Interviewer: What is the target?

Designer: It is a CBS domain-containing protein from Saprospira, possibly just one domain of it. The binder is a helical miniprotein of 64 residues. Nothing here has been made or tested, so structures and binding effects alike are predictions.

Interviewer: These are the starting sequences.

Target: MSNLSDFMNRPVSDIMTTKIKALIPTDSLEKVKELFENSNIHHIPVVRYKELVGIISHSDFEKAIHGARLHGEAQAEADNKALLAKYTVADLMTTKVVHIAPDAKIGVAAELLLINYFHALPIVSEEGDLVGIVSSHDVLKAVYKKAYPSEDI

Binder: MSFDDDDDRHALRLLASLARRYLPDDGDAIADAVEALIDRDGSESDGEAMEFFFRELRRALRRQ

Backbone model:
């Protein structure tokens, strides 16, 4: 079994998710709702062609469409339909997104995940292209599988 | 395997901190216990911390 420091020194590309579900800025919030409801994703990157331009979190989406603090739950549900029709991904996305290169160490990714508002970290090539995404879950699952490769989880 | 250097102890602290942030129901308890075990002297407590971390991590990952 490799020690933990050996794991942390491997490139983040070893553990990143490469089949990425992404949005474009002009996508509707209806599409955002579908992606969050039909998968166990907590963060969705936003791209223009291949270039990373933003990120949307599940929690930020839920806050935007649920006006629970406004004036009651029935009002919030009616407002949700209006929000889905009126707004786009560009209106909701966070544009200043921390990212790292695919050859960056897993330990660097973990440190950034500790301070990043999003629990996911886009992996961007030298050309500026989104090539992967890594989550706190990816790091934790990967270290467990490295330590105990024959165990199911 | 026991911890033989500070790099492995640092890595475990980092992973425990990540669990604290990612695992809202379990993460605080996991991280607190790992830190308490690491703060004790001796390689046996480091081994205890690593075994505890992975045991609790397994339980938390299976819930998801």
């Amino acid at each position: 079994m490799s020690n933990l420091s050996d794991f942390m020194n491997r490139p983040v590309s070893d553990i990143m998710t490469t089949k990425i579900k992404a949005l474009i800025p002009t996508d509707s919030l209806e599409k955002v709702k579908e992606l969050f409801e039909n998968s166990n994703i907590h963060h969705i990157p936003v791209v223009r062609y291949k270039e990373l331009v933003g990120i949307i979190s599940h929690s930020d989406f839920e806050k935007a469409i649920h006006g629970a603090r406004l004036h009651g739950e029935a009002q919030a549900e009616a407002d949700n339909k209006a929000l889905l029709a009126k707004y786009t991904v560009a209106d909701l996305m966070t544009t200043k997104v921390v990212h790292i290169a695919p050859d960056a160490k897993i330990g660097v990714a973990a440190e950034l995940l500790l301070i990043n508002y999003f629990h996911a970290l886009p992996i961007v090539s030298e050309e500026g292209d989104l090539v992967g995404i890594v989550s706190s879950h990816d790091v934790l699952k990967a270290v467990y599988k490295k330590a105990y490769p024959s165990e199911d989880i | 395997m026991s911890f033989d250097d500070d790099d492995d102890r640092h890595a475990l602290r980092l992973l425990a901190s990540l669990a604290r942030r990612y695992l809202p129901d379990d993460g605080d308890a996991i991280a607190d216990a790992v830190e308490a075990l690491i703060d004790r002297d001796g390689s046996e407590s480091d081994g205890e911390a690593m075994e505890f971390f992975f045991r609790e991590l397994r339980r938390a990952l299976r819930r998801q």

Where do they meet?

Designer: The site is mostly helical, taking in the target's N-terminal segment around Leu4 and Met8, the stretch from Ala110 to Leu114, and the region from Ser136 to the C-terminus. The binder faces it with its first and third helices. Each step mutates the running best, initially the starting design.

Interviewer: What happens with Gly42→Asp, Asp46→Val, Met50→Phe and Arg62→Glu?

Designer: Predicted binding is weaker. Positions 42 and 46 have no lasting target contact before or after. In the third helix, Phe50 trades target Leu4 for target Met1, and binder Phe54 also loses Leu4. Glu62 gives up arginine's hydrogen bond to the backbone of target Asp152. Either loss could matter.

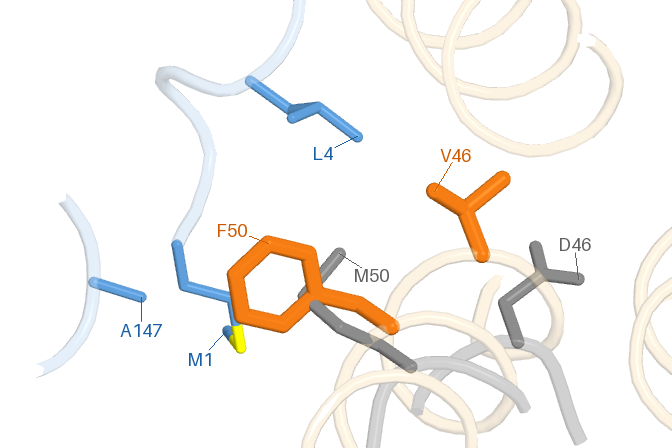
Met50→Phe and Asp46→Val are shown with target Met1, Leu4 and Ala147, with old side chains gray, new ones orange and target residues blue. In every panel, a dashed line is a polar contact in that particular model; only those that persist from model to model count as bonds in the text.

Interviewer: And Arg58→Trp?

Designer: The calculation strongly disfavors it. Arg58, in the third helix, lies against target Tyr144 and forms a salt bridge with target Glu151. Tryptophan is bulky and cannot pair with that charge, which may be the problem, but the model finds no reliable placement for this variant.

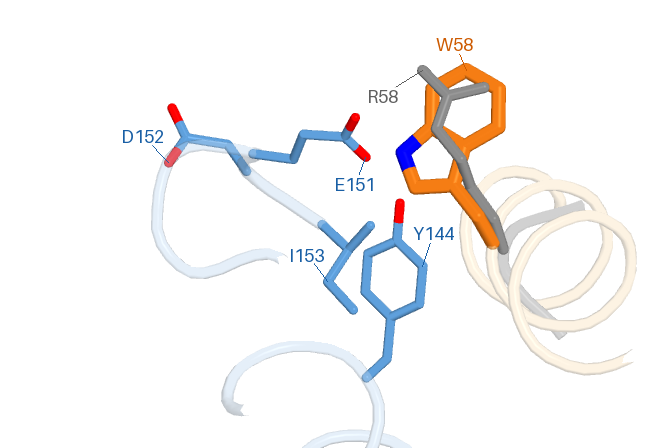
Arg58→Trp is shown with target Tyr144, Glu151, Asp152 and Ile153.

Interviewer: How about Leu15→Ile with Arg58→Glu?

Designer: That design is less likely to bind, by the model. Ile15, in the first helix, keeps leucine's contacts with target Leu4, Met8 and Val143. Glu58 hydrogen-bonds to target Tyr144 but puts a negative charge beside target Glu151. Repulsion is a plausible cause, though binder Met50 and Phe54 also lose touch with Leu4.

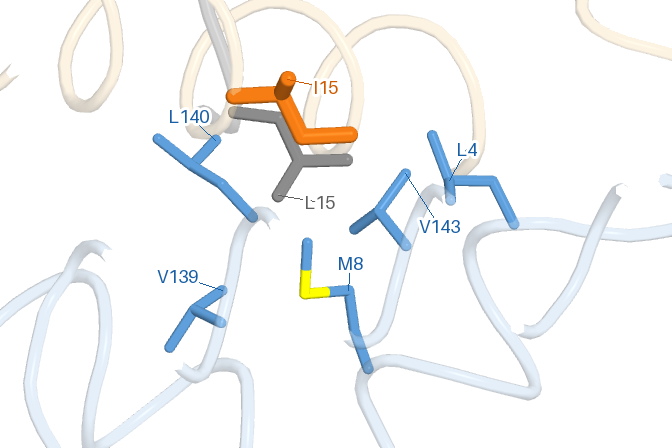
Leu15→Ile is shown with target Leu4, Met8, Val139, Leu140 and Val143.

Interviewer: What do Asp8→Glu and Met50→Ile do?

Designer: Predicted binding is stronger, and this becomes the running best. Asp8, early in the first helix, hydrogen-bonds to target Ser5 and the backbone of target Leu4. The longer Glu8 keeps a bond to the Ser5 backbone and rests against Leu4, which Ile50 only grazes. Glutamate's extra reach may help, but neither mutation is isolated.

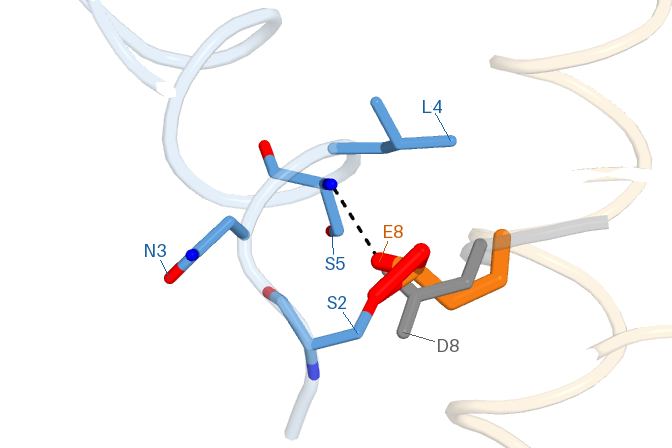
Asp8→Glu is shown with target Ser2, Asn3, Leu4 and Ser5.

Interviewer: What about Tyr22→Met and Arg62→Lys?

Designer: They make the design much less likely to bind, by the model. Tyr22, at the end of the first helix, hydrogen-bonds to target His137 and packs against it and target Leu140. Methionine touches only target Ser136. Lys62 preserves the salt bridge Arg62 now makes with target Glu151, but loses the bond to target Asp152. The missing ring seems the likelier cause.

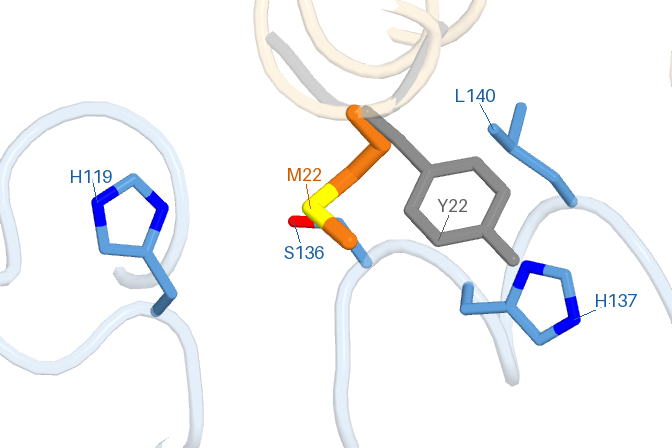
Tyr22→Met is shown with target His119, Ser136, His137 and Leu140.

Interviewer: How do Leu18→Met, Arg21→Lys, Arg58→Glu and Arg62→Gln fare?

Designer: Predicted binding is far weaker. In the first helix, Met18 keeps leucine's contacts with target Ala110, Leu114, Val139 and Leu140 and reaches further. Lys21 still bonds to the Leu114 backbone but drops hydrogen bonds to target Leu113 and His119. Positions 58 and 62 both lose their salt bridges to target Glu151, which may be the main cost.

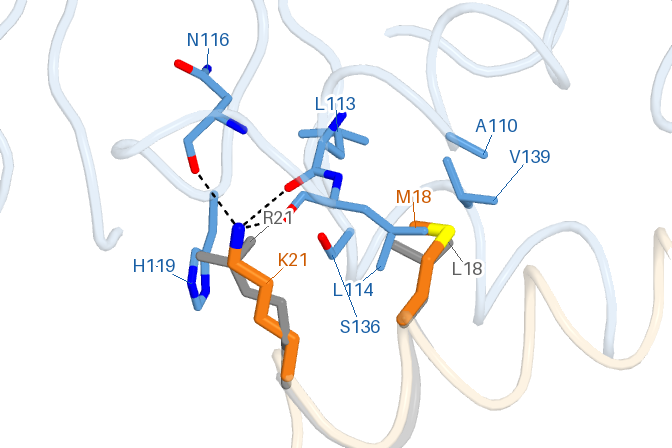
Leu18→Met and Arg21→Lys are shown with target Ala110, Leu113, Leu114, Asn116, His119, Ser136 and Val139.

Interviewer: And Tyr22→Gln with Leu57→His?

Designer: This pair is heavily disfavored by the calculation. Gln22 still touches target His137 and Leu140, but without tyrosine's hydrogen bond. In the third helix, Leu57 lies against target Leu140 and Tyr144, while histidine keeps only Leu140. Both mutations bring more polar side chains against a target leucine, probably a poor match.

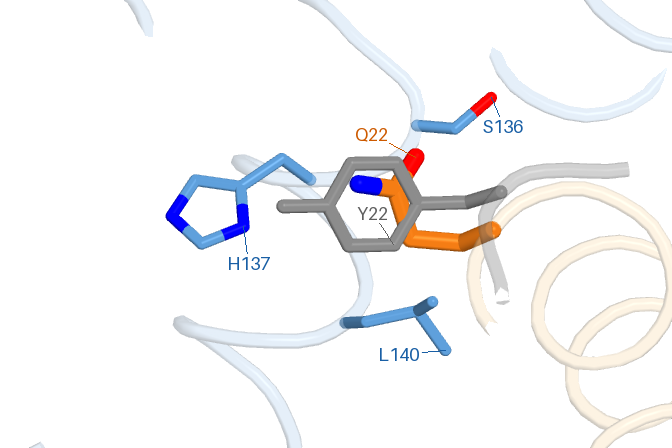
Tyr22→Gln is shown with target Ser136, His137 and Leu140.

Interviewer: What does Ser17→Val do?

Designer: It weakens predicted binding. Both side chains touch target Leu114 from the first helix, so the contacts do not explain the result. Valine branches close to the backbone and may sit less comfortably in this helix.

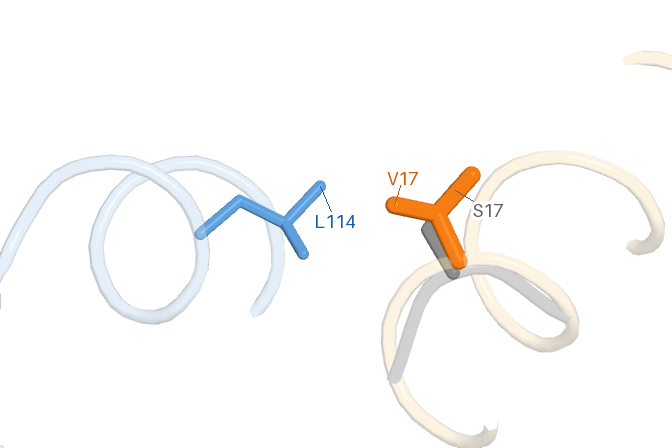
Ser17→Val is shown with target Leu114.

Interviewer: What about Phe54→Leu?

Designer: The calculation favors it, making it the running best. Phe54, in the third helix, touches target Leu4, Val143, Tyr144, Ala147 and Tyr148, while leucine keeps only Ala147. Although Arg58 loses a hydrogen bond to Tyr144, it now reaches Tyr148. Binder Leu57 gains Val143, and binder Ala19 gains target Leu140. The smaller side chain may let both helices settle more snugly.

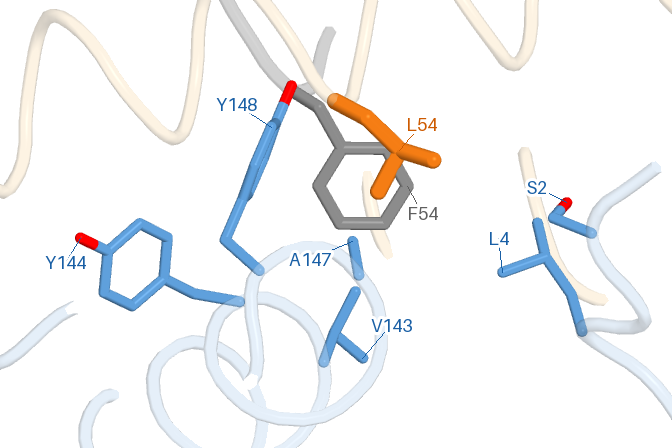
Phe54→Leu is shown with target Ser2, Leu4, Val143, Tyr144, Ala147 and Tyr148.

Interviewer: And Asp7→Ala?

Designer: Predicted binding is about the same, so Asp7 stays. It sits in the loop before the first helix, and either side chain only brushes target Ser5. Its charge appears to contribute little.

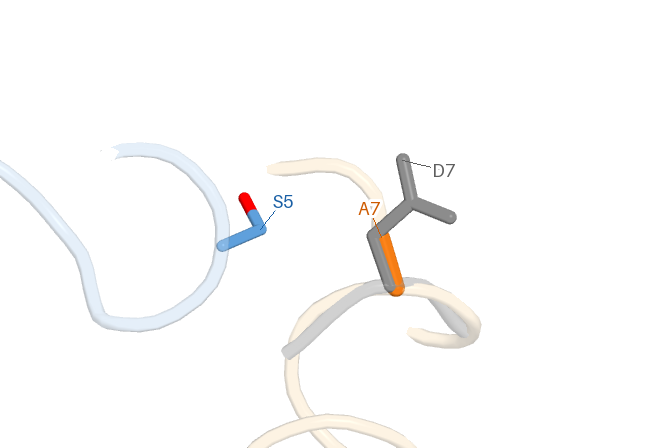
Asp7→Ala is shown with target Ser5.

Interviewer: What comes of Glu8→Asp, Ala11→Asp, Ile50→Met and Arg62→Glu?

Designer: By the model, the design is less likely to bind. In the running best, Glu8 lies against target Asn3 and Leu4 and hydrogen-bonds to Leu4 and target Ser5. Aspartate keeps only the Ser5 backbone bond. Asp11 puts a charge where alanine meets target Leu4 and Met8, both hydrophobic. Met50 still touches Leu4, while Glu62 loses the salt bridge to target Glu151. Several of these could contribute.

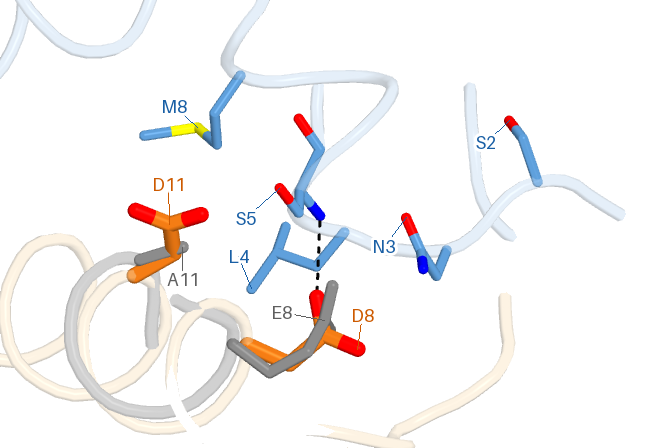
Glu8→Asp and Ala11→Asp are shown with target Ser2, Asn3, Leu4, Ser5 and Met8.

Interviewer: How about Ser17→Gly, Leu23→Phe, Leu37→Ile and Gly47→Glu?

Designer: This design is more likely to bind, by the model, and becomes the running best. Gly17 has less contact with target Leu114 than serine does. Phe23, in a loop, just reaches target Leu140, and Glu47, in the third helix, grazes target Met1. Position 37, in the second helix, stays clear of the target. The clearer gains are at the binder's N-terminus, where its Met1 meets target Glu111, and its Phe3 touches target Gly107 and makes a backbone hydrogen bond to target Asn9. The benefit may be indirect, and no single mutation can be credited.

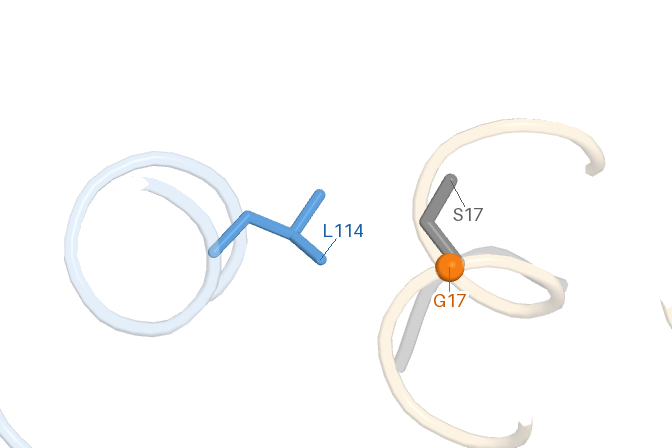
Ser17→Gly is shown with target Leu114.

Interviewer: What happens with Glu8→Lys and Leu15→Lys?

Designer: Predicted binding is much weaker, and the model cannot settle on how the variant sits. The first mutation reverses the charge that accepts hydrogen bonds from target Leu4 and Ser5. The second puts a charge where leucine nestles among target Leu4, Met8 and Val143. Either could disrupt the interface.

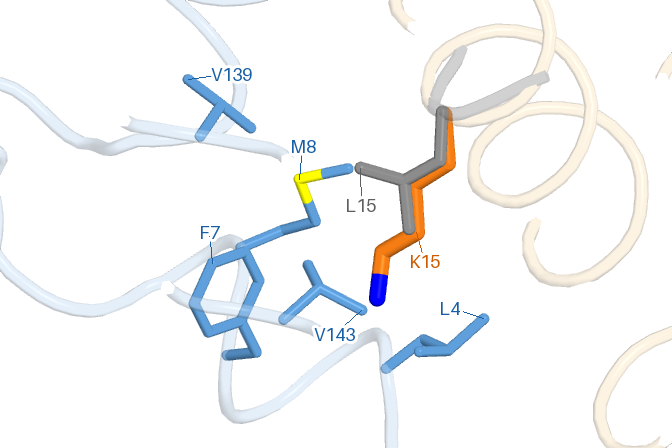
Leu15→Lys is overlaid on the earlier design's pose, with target Leu4, Phe7, Met8, Val139 and Val143.

Interviewer: And Leu57→Phe?

Designer: It is strongly disfavored by the calculation. Leucine fits against target Leu140, Val143 and Tyr144, and phenylalanine exchanges Val143 for target Lys141. Some contacts appear elsewhere, but binder Leu14 loses target Met8, and binder Arg58 stops packing against target Tyr148 and Glu151. The ring is probably too large, shifting its neighbors.

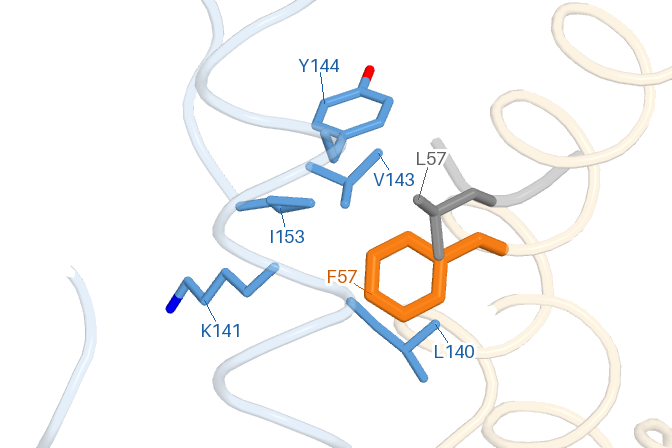
Leu57→Phe is shown with target Leu140, Lys141, Val143, Tyr144 and Ile153.

Interviewer: What about Leu14→His and Leu18→Glu?

Designer: The design becomes far less likely to bind, by the model, with no dependable placement. In the first helix, Leu14 lies against target Met8 and Glu111, and Leu18 against target Ala110, Leu114, Ser136, Val139 and Leu140. Burying polar groups on this largely hydrophobic surface is presumably costly, especially a charged glutamate.

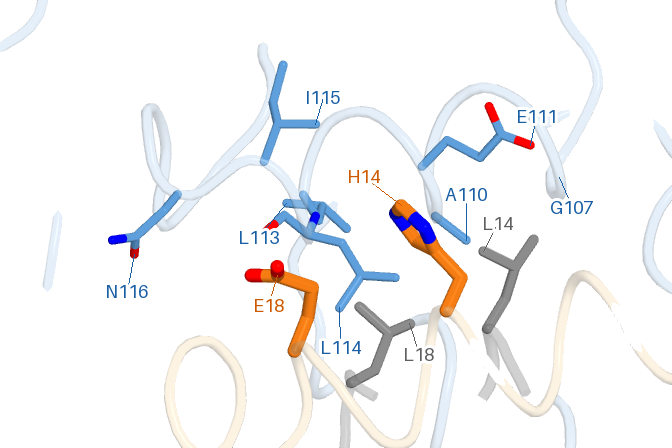
Leu18→Glu and Leu14→His are overlaid on the earlier design's pose, with target Gly107, Ala110, Glu111, Leu113, Leu114, Ile115 and Asn116.

Interviewer: What does Arg21→Gly do?

Designer: Predicted binding is essentially unchanged, and Arg21 stays. Glycine loses the hydrogen bond to the backbone of target Leu114, and the binder's N-terminus sheds some contacts, while binder Tyr22 regains its bond to target His137. Arg21 seems dispensable here, or its loss is offset.

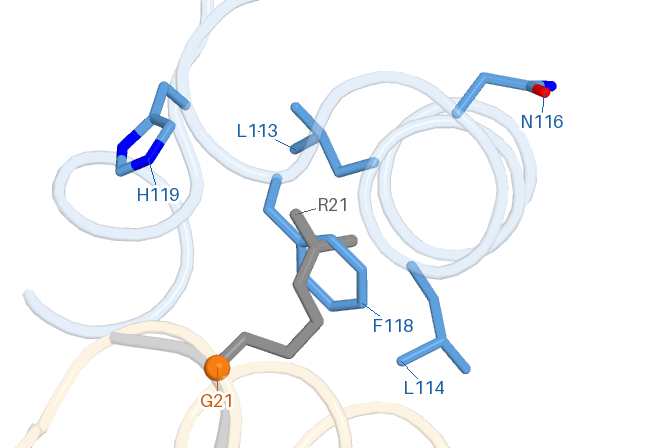
Arg21→Gly is shown with target Leu113, Leu114, Asn116, Phe118 and His119.

Interviewer: Which design is best overall?

Designer: It carries Asp8→Glu, Ser17→Gly, Leu23→Phe, Leu37→Ile, Gly47→Glu, Met50→Ile and Phe54→Leu. Its predicted binding is far stronger than the starting design's, and the model is confident about the interface.

Final binder: MSFDDDDERHALRLLAGLARRYFPDDGDAIADAVEAIIDRDGSESDEEAIEFFLRELRRALRRQ

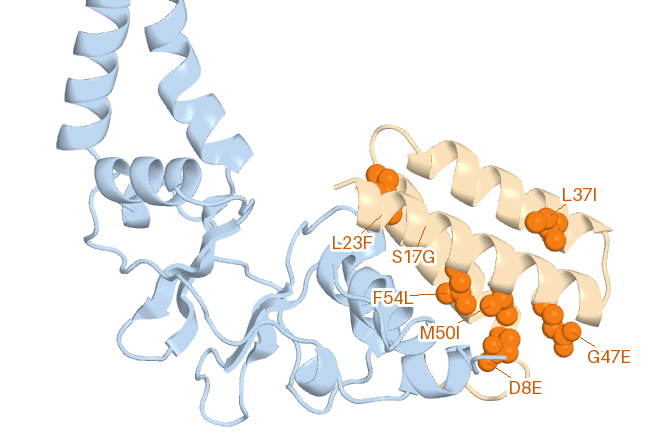
The whole final complex is shown with the target pale blue, the binder pale orange and side chains that differ from the start as orange spheres.

Interviewer: So what does this target want from a binder?

Designer: The predictions favor a hydrophobic face of moderately sized side chains. Binder Ala11, Leu14, Leu15 and Leu18 cover the surface running from target Leu4 and Met8 to Leu114 and Leu140. At binder positions 54 and 57, facing the target's C-terminal helix, leucine is preferred to phenylalanine, each shown by a single mutation.

Around that core, the predictions favor binder Glu8 beside target Leu4 and Ser5, binder Tyr22 against target His137 and Leu140, and binder Arg58 and Arg62 near target Glu151. Apart from Arg58, the evidence for these comes from combined mutations. Binder positions 7 and 21 look tolerant.

The calculation argues against polar or charged side chains in the hydrophobic face, valine at position 17, extra bulk at 57, and giving up the positive charge beside target Glu151.